# Mutating an antibody against a ribonucleotide reductase activating protein

The target is the anaerobic ribonucleoside-triphosphate reductase activating protein from Peptoniphilus.

Target sequence: MNYGNYAQIRPLDVANGPGIRVSVFVTGCSRKCKNCFNEPYQDPSYGDPWTEETTKTLIEYLSRPEVAGLTLLGGEPMENTWLHKVLADVKKEIPTSVWIYSGFTFEEILADPEKLKLLEACDVLVDGPFVEAKKNLKLAFRGSENQRILDIPKSLKAHKAIKKERDD

Starting antibody Fv, with each chain numbered sequentially and its residues marked VH or VL below: VH: EVQLVQSGAEVKKPGASVKVSCKASGYTITKYAISWVRQAPGQRLEWMGYISGSGYIIKYNEKFTGRVTITRDTSASTAYMELSSLRSEDTAVYYCARMVFQVNLKSDDDRDYWGQGTLVTVSS VL: DIQMTQSPSSLSASVGDRVTITCRASQDIFNFLNWYQQKPGKAPKLLLYYAFLLDSGVPSRFSGSGSGTDYTLTISSLQPEDFATYFCQQLAGLPFTFGGGTKVEIK

Structure prediction before any mutation:
């Protein structure tokens, strides 16, 4: 499996998951949603190719003590299933919390073996397409009310979507 | 089968150094991180540091900063921990452990393994 | 450092008893918590990882629960081989600190 492309890596991101995160914005999205947060990233040829050096840079960013974890988003991470190889390499080096945003629902991901393989390497899924009519700027870590924040290990064990418990 | 075999017990005087070896077999040492953990008699386990599978990440518990050095010889499949400026309170059993930072759904290949432990006694 | 407070420090129990051991972290550790069993003169043995996932070959009488800062190890029906000391360890932030341990003794 070859690597794909990415638009950017934000080494210090406070907007896309709890704490300070490293955020990876991949490119490519077949959904073509209007008014998507990252419309330029829908083109899979946009950005730069991911390489083994890119993985090394990601690991260096994640090794910093202020970083709480890794967030995968951008275009559509579930159309970039090569990311599971990147996550496997990262986890040989450091523990990290992995959040993943996807326009696909948990149920759709379960039905696709390659998407499921990527999901199994992640801790939290923010699933569901952004829906402009349901936009709500007060939501933590979600753009629209139809989206869910799911606990991946619990959801996989139960074979159904389980929302992440609030434990403030 | 995966094994981590540590060097034998050592008796040291205060101010000396000790270097404990941890020979890995049954897997490629560069695939997994190795942590070092100690346990003084009757005390909790204390994480000392680790070297990552690639060897590019080496992290230490700041409690030991300036006294602990973790290294690895990949051609000998051996990790090392050296503790300098020994004190009587450094008397402990020192363990190496292969660790996998897989968050969920560990495979059979990704199991944790521990060495048998090395007793280091620091006495005058 | 993330401090791990484990309770109780010891307990006495009989074979067949339900045993509950708790760990509290000084901050959210996002389920990055291992549970270990340690018998005298032996290295620790991993029981659970990610707070609630059983390591391979660990009996189903062991279970983990909790989230955020509060985590629990439960042994549903204590067996003779379960008399040991149990430790939690967080892996959310360096240094990867351990709890103080809980010694489970025969009553």
């Amino acid at each position: 499996m070859n690597y794909g492309n990415y638009a950017q890596i934000r080494p210090l991101d406070v907007a896309n998951g709890p704490g300070i995160r490293v955020s990876v914005f991949v490119t490519g999205c077949s959904r073509k949603c209007k008014n998507c947060f990252n419309e330029p990233y829908q083109d899979p040829s946009y950005g730069d190719p991911w390489t083994e050096e890119t993985t090394k840079t990601l690991i260096e960013y994640l090794s910093r003590p202020e970083v709480a974890g890794l967030t995968l988003l951008g275009g559509e991470p579930m159309e970039n299933t090569w990311l599971h190889k990147v996550l496997a390499d990262v986890k040989k080096e450091i523990p990290t919390s992995v959040w993943i945003y996807s326009g696909f629902t948990f149920e759709e991901i379960l039905a696709d073996p390659e998407k499921l393989k990527l999901l199994e390497a992640c801790d939290v899924l923010v699933d569901g397409p952004f829906v402009e009519a349901k936009k709500n700027l007060k939501l933590a870590f979600r753009g629209s009310e139809n989206q869910r924040i799911l606990d991946i290990p619990k959801s996989l064990k139960a074979h159904k979507a389980i929302k992440k418990e609030r434990d403030d | 089968e995966v094994q981590l075999v540590q060097s034998g017990a050592e008796v040291k005087k205060p101010g000396a150094s000790v270097k404990v070896s941890c020979k890995a077999s049954g897997y490629t040492i560069t695939k997994y991180a190795i942590s070092w953990v100690r346990q003084a008699p009757g005390q909790r386990l204390e994480w000392m540091g680790y070297i990552s599978g690639s060897g590019y990440i080496i992290k230490y518990n700041e409690k030991f900063t300036g006294r602990v050095t973790i290294t690895r010889d990949t051609s000998a499949s051996t990790a090392y921990m050296e503790l300098s400026s020994l004190r009587s309170e450094d008397t402990a059993v020192y363990y190496c452990a292969r660790m996998v930072f897989q968050v969920n759904l560990k495979s059979d290949d990704d199991r944790d393994y521990w060495g048998q432990g090395t007793l280091v006694t620091v006495s005058s | 450092d993330i401090q791990m407070t484990q309770s109780p420090s010891s307990l006495s129990a009989s074979v067949g008893d339900r045993v509950t051991i708790t760990c509290r972290a000084s901050q959210d550790i996002f389920n990055f918590l291992n549970w270990y069993q340690q018998k005298p003169g032996k290295a620790p043995k991993l029981l659970l990882y990610y707070a609630f996932l059983l390591d391979s070959g660990v009996p189903s009488r062991f279970s983990g629960s909790g989230s955020g800062t509060d985590y629990t190890l439960t042994i549903s029906s204590l067996q003779p081989e379960d008399f040991a000391t149990y430790f939690c360890q967080q892996l959310a932030g360096l240094p990867f600190t351990f709890g103080g341990g809980t010694k489970v003794e025969i009553k």

The structures and binding outcomes here are all computed predictions, with no experimental measurements behind them.

## Mutant 1

VH Tyr50→Lys/VH Ser52→Lys/VL Tyr50→Ser is predicted to bind far more weakly than its parent, the starting design. In the parent's CDR-H2, VH Tyr50 hydrogen-bonds to the backbone of target Glu93, and VH Ser52 bonds to and rests against the same glutamate. VL Tyr50, in CDR-L2, lies against target Pro153.

Lysine might seem a natural partner for glutamate, but it reproduces neither a ring nor a short hydroxyl. The mutant cannot be placed reliably on the target, and the blame cannot be divided among its mutations.

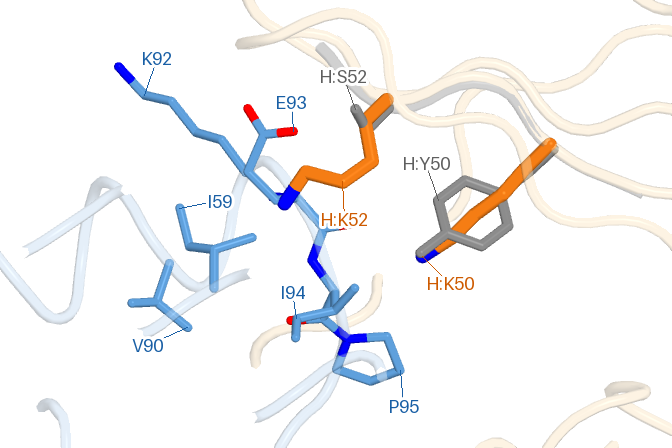
VH Ser52→Lys and VH Tyr50→Lys laid onto the parent's pose near target Glu93 and Pro95, with old side chains gray, new ones orange and target residues blue. Each close-up shows one of several predicted models, with close polar atoms joined by dashes; the text follows the consensus of the predictions, so the two can differ.

## Mutant 2

The binding call for VH Asn104→Phe is weakened relative to the parent. From CDR-H3, VH Asn104 touches target Glu120 and hydrogen-bonds to the backbones of Glu120 and Cys122. A phenyl ring cannot make those bonds. The model settles on no dependable pose, suggesting that this parent needs them.

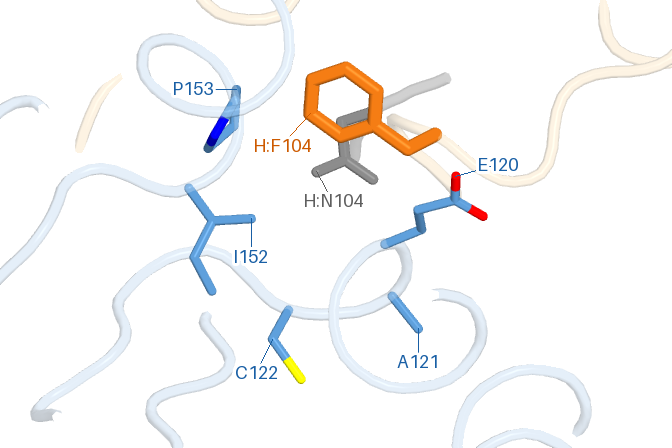
VH Asn104→Phe near target Glu120, Cys122 and Pro153.

## Mutant 3

Under VH Ser52→Thr/VH Asn104→Asp/VH Leu105→Ile, predicted affinity drops. These conservative swaps all replace contact residues, including VH Leu105, which sits against target Glu120. Threonine and isoleucine add branching near the backbone, while aspartate trades a hydrogen-bond donor for a negative charge beside that glutamate. Any of these could matter, and the pose is too uncertain to say which.

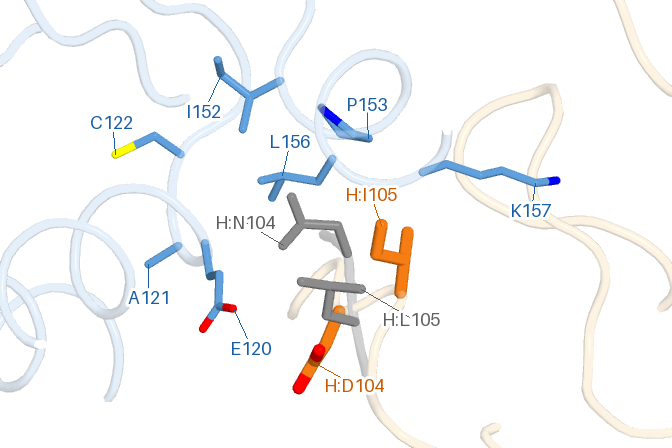
VH Asn104→Asp and VH Leu105→Ile near target Glu120, Cys122 and Pro153.

## Mutant 4

VH Phe101→Val/VH Val103→Tyr/VH Asn104→Tyr is likely a major setback. In the parent, VH Phe101 nestles against target Lys91, Glu93, Ile94 and Pro95, while VH Val103 only grazes Lys91 and Asp123. Shrinking that central ring while replacing two small neighbors with tyrosines plausibly spoils the fit of CDR-H3, though no trustworthy pose emerges to show how.

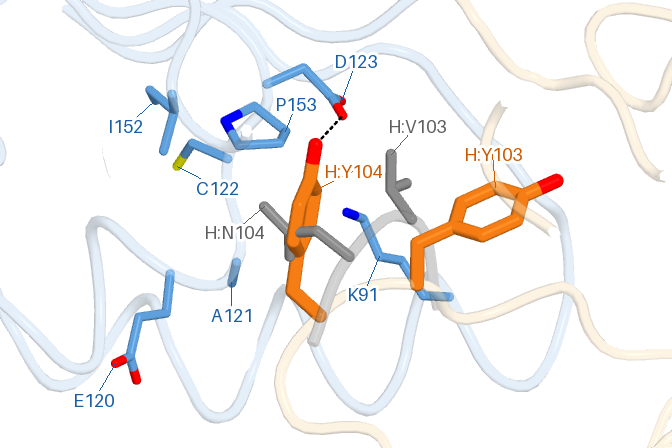
VH Asn104→Tyr and VH Val103→Tyr near target Lys91, Glu120 and Asp123.

## Mutant 5

The expected effect of VH Ser54→Arg/VL Phe30→Asn/VL Ala51→Ser on affinity is strongly beneficial. VH Arg54 gives up serine's side-chain bond to target Glu93, but keeps the backbone bond, rests against that glutamate and reaches target Glu52 and Asp89 with salt bridges. A long, positive side chain suits this acidic patch. Nearby, VH Gly53 gains a backbone bond to target Glu93, while VH Tyr56 and VH Ile57 meet target Lys56 and Ser63, respectively.

VL residue 30 shifts from brushing target Pro18 to brushing Lys164, and VL residue 51 has no lasting contact either way. The arginine is the likeliest contributor, although it is not tested alone. This mutant becomes the parent.

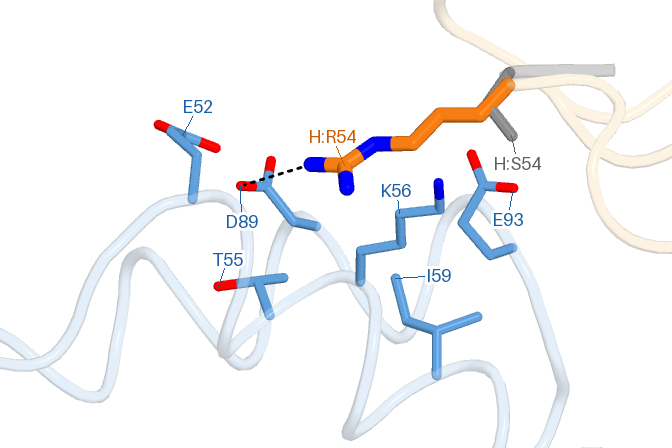
VH Ser54→Arg near target Glu52, Asp89 and Glu93.

## Mutant 6

Carrying VH Ser52→Lys, the antibody falls far short of the parent in predicted binding. The serine sits snugly against target Glu93 and hydrogen-bonds to it, whereas the lysine mutant has no reliable pose. One of the mutations from mutant 1 is thus damaging by itself, probably because this spot has too little room for lysine, whatever its charge.

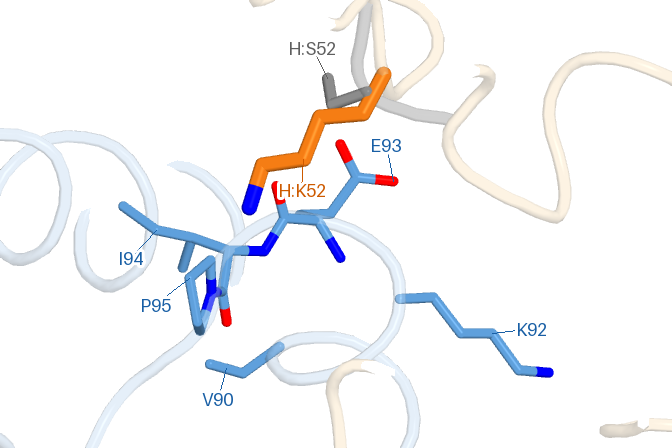
VH Ser52→Lys laid onto the parent's pose near target Lys92, Glu93 and Ile94.

## Mutant 7

For VH Gly53→Ala, the binding call is improved. Glycine's backbone bond to target Glu93 gives way to a backbone-to-backbone bond with Lys92, against which the alanine also packs. VH Tyr56 picks up target Ile59, although VH Tyr32 loses target Lys92 and VH Ile57 loses target Ser63 and Ile94. The added methyl may fill a small gap and steady CDR-H2. This is the new parent.

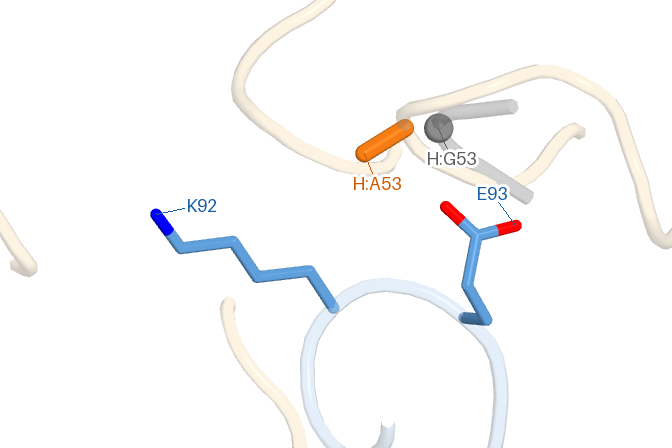
VH Gly53→Ala beside target Lys92 and Glu93.

## Mutant 8

With VH Gln102→Thr/VH Val103→Ile/VH Asn104→Phe, computed affinity stays about level. VH residue 102 skims target Lys91 before and after, and VH Ile103 reaches target Asp123, where valine had no steady contact. VH Phe104 forfeits asparagine's hydrogen bonds but lies against target Glu120, Pro153 and Leu156.

Unlike in mutant 2, the ring is tolerated. Nonpolar packing may offset the lost bonds, helped by the revised parent or the accompanying mutations. The parent stays.

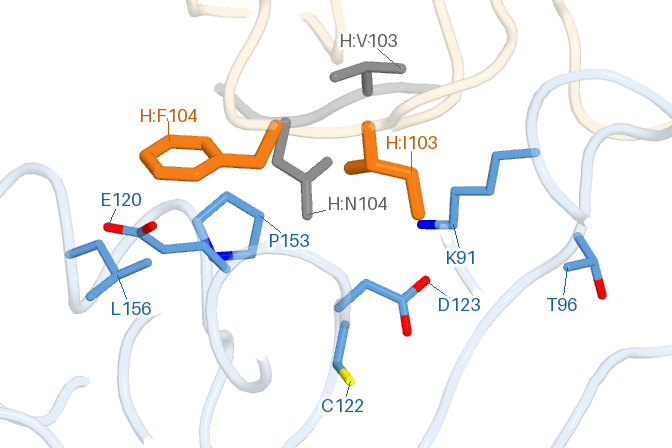
VH Asn104→Phe and VH Val103→Ile near target Glu120, Asp123, Pro153 and Leu156.

## Mutant 9

VH Lys31→Asp/VH Val103→Ile/VL Pro95→Ala is likely an improvement. VH Ile103 again extends to target Asp123. In CDR-H1, VH residue 31 only brushes target Lys92 either way, but reversing its charge could turn repulsion into attraction. VL residue 95 has no steady contact as proline or alanine, though neighboring VL Leu94 now meets target Pro65. No mutation can take sole credit, and all three pass into the next parent.

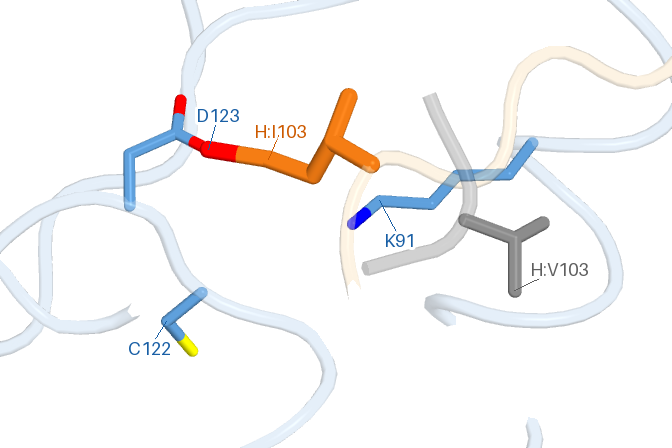
VH Val103→Ile near target Lys91, Cys122 and Asp123.

## Mutant 10

Little effect on affinity is expected from VH Gln102→Thr/VH Asn104→Phe/VL Ile29→Val. VH Phe104 retains the contacts with target Glu120 and Pro153 without asparagine's bonds. VH Thr102 stays on the fringe by target Lys91, and VL residue 29 remains outside the interface. Elsewhere, the VH Ala53 backbone bonds to target Glu93 and VH Val100 meets target Lys92. The changes seem to balance, and the parent is kept.

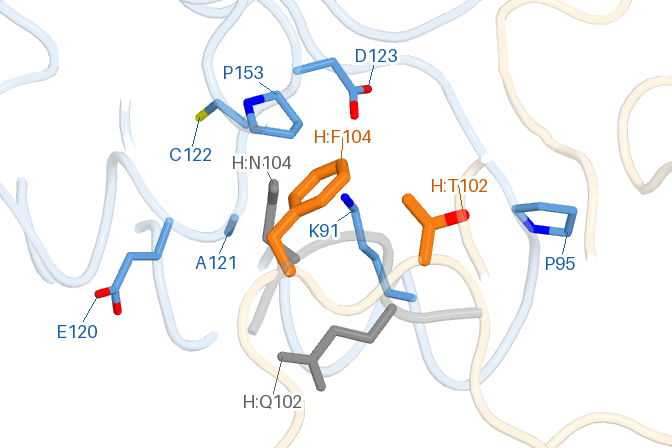
VH Asn104→Phe and VH Gln102→Thr near target Lys91, Glu120 and Pro153.

## Mutant 11

With VH Gln102→Thr alone, the antibody roughly matches the parent in predicted binding. Glutamine's glancing contact with target Lys91 fades with the shorter threonine, so it probably contributes little. The mutation is not retained.

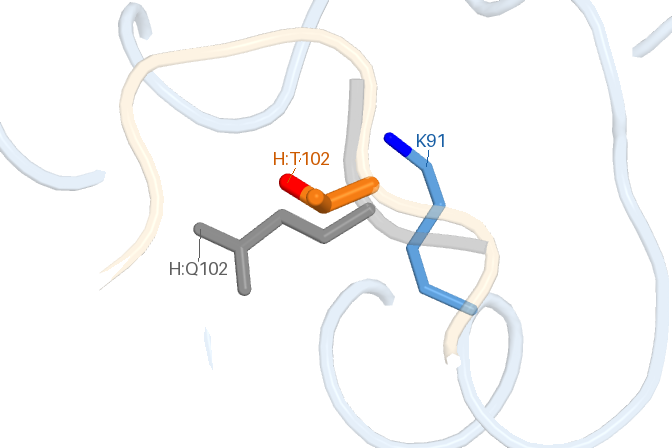
VH Gln102→Thr near target Lys91.

## Mutant 12

The binding call on VH Gly55→Ser is weakened. Where glycine hardly reaches target Glu93, serine presses against it and adds a backbone hydrogen bond. VH Ala53 also bonds to that glutamate, and VH Ile57 and VH Lys59 engage target Ser63.

However, VH Ala53 loses its backbone bond with target Lys92, VH Arg54 stops packing against target Glu93, and VH Tyr56 leaves target Lys56. Glycine may permit a loop shape worth more than the new contacts, and it stays.

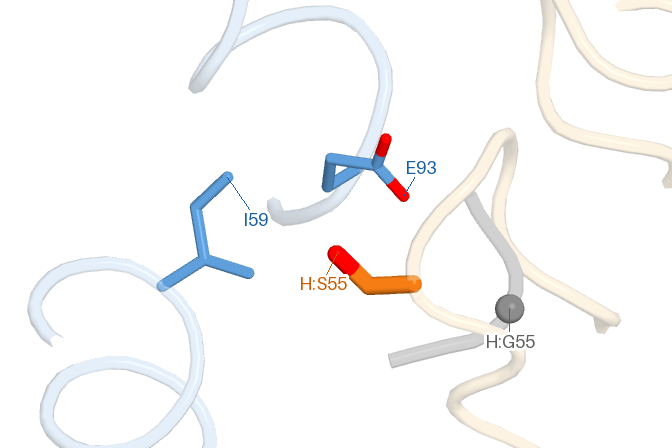
VH Gly55→Ser near target Ile59 and Glu93, with the parent laid onto the mutant's pose.

## Mutant 13

Under VH Asp31→Tyr, modelled affinity declines. Both residues make only marginal contact with target Lys92, so direct contacts do not explain the result. Losing a negative charge near that lysine might, which would also fit mutant 9. The aspartate is kept.

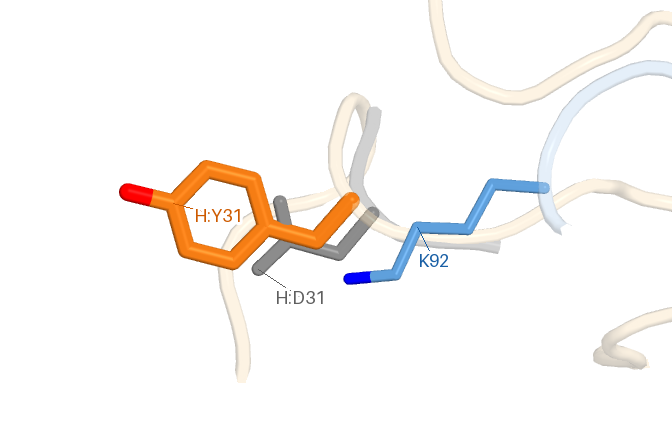
VH Asp31→Tyr near target Lys92.

## Mutant 14

VH Met99→Glu/VH Asn104→Phe/VL Leu94→Asn is likely a wash. VH residue 99 has no stable target contact in either form, and VL Asn94 rests on target Pro65 as leucine does. VH Phe104 again gives up hydrogen bonds and extends to target Leu156, while VH Leu105 slips off target Glu120. The parent is unchanged.

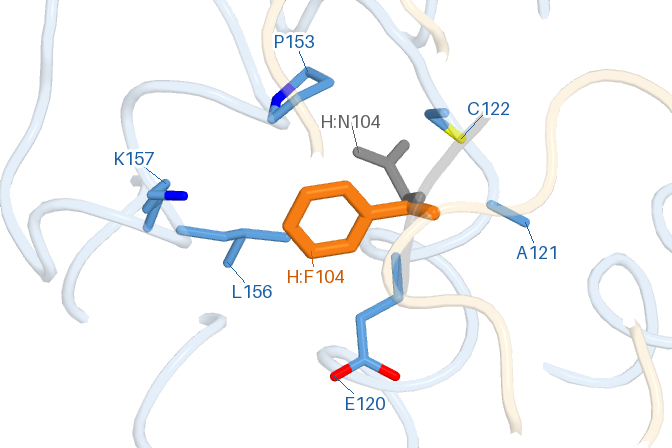
VH Asn104→Phe near target Glu120, Pro153 and Leu156.

## Mutant 15

The expected effect of VH Met99→Glu/VH Gln102→Thr/VH Asn104→Phe on affinity is negligible. VH Glu99 stays clear of the target, VH Thr102 grazes target Lys91, and VH Phe104 covers target Glu120, Pro153 and Leu156 in place of asparagine's bonds. The extra VH Ala53 and VH Val100 contacts from mutant 10 return, again without net benefit, so the parent stands.

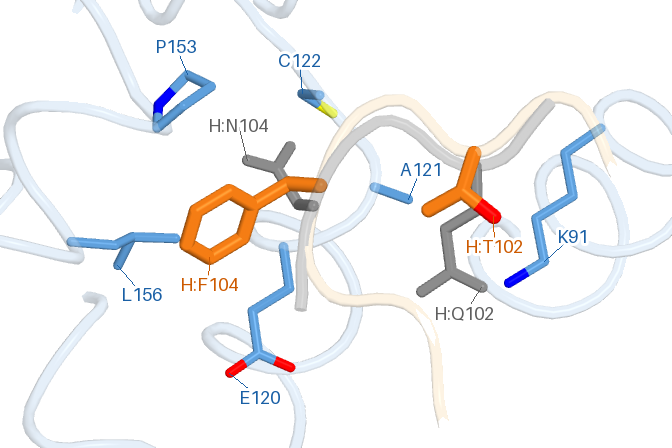
VH Asn104→Phe and VH Gln102→Thr near target Lys91, Glu120, Pro153 and Leu156.

## The final design

Mutant 9 is the best overall, with a confidently modelled interface and far better predicted binding than the start. It carries VH Lys31→Asp/VH Gly53→Ala/VH Ser54→Arg/VH Val103→Ile and VL Phe30→Asn/VL Ala51→Ser/VL Pro95→Ala.

Final sequence: VH: EVQLVQSGAEVKKPGASVKVSCKASGYTITDYAISWVRQAPGQRLEWMGYISARGYIIKYNEKFTGRVTITRDTSASTAYMELSSLRSEDTAVYYCARMVFQINLKSDDDRDYWGQGTLVTVSS VL: DIQMTQSPSSLSASVGDRVTITCRASQDINNFLNWYQQKPGKAPKLLLYYSFLLDSGVPSRFSGSGSGTDYTLTISSLQPEDFATYFCQQLAGLAFTFGGGTKVEIK

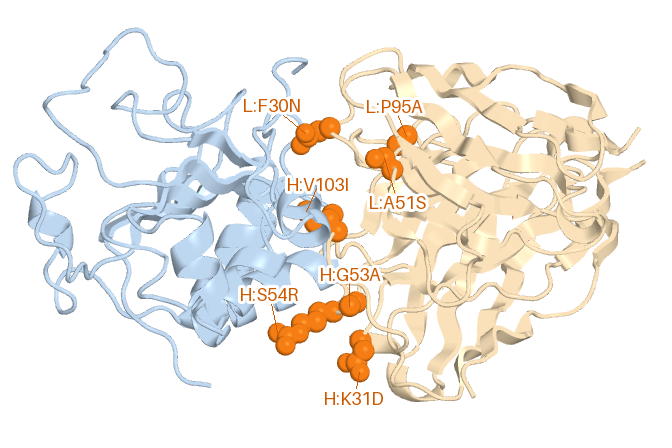
The final complex, with the target pale blue, the antibody pale orange and side chains that differ from the start as orange spheres.

## What this target wants

The predictions favor a closely fitted CDR-H2 around target Lys92 and Glu93: hydrogen-bonding VH Tyr50 and VH Ser52, small VH Ala53, flexible VH Gly55, and VH Tyr56 and VH Ile57 against target Ile59. VH Arg54 belongs to the largest gain, although its salt bridges do not appear in the final model. Near target Lys92, acidic VH Asp31 is preferred to tyrosine.

In CDR-H3, they favor aromatic VH Phe101 across target Lys91 and Glu93 through Pro95, nonpolar VH Ile103 at target Asp123, and VH Asn104 bonding to the target backbone at Glu120 and Cys122. Phenylalanine at VH 104 at best breaks even.

The light chain supplies mostly aromatic packing, largely untested here: VL Phe32 on target Thr96 and Ser97, VL Tyr50 and VL Phe52 on target Pro153, and VL Phe96 on target Pro95. In the final model, VL Asn30 and VL Ser67 add hydrogen bonds to target Lys164 and Glu165, respectively.

The predictions argue against lysine at VH 52, serine at VH 55, and shrinking VH Phe101 while enlarging its neighbors. A tempting opposite charge or an extra contact appears to help only when the surrounding loop still fits.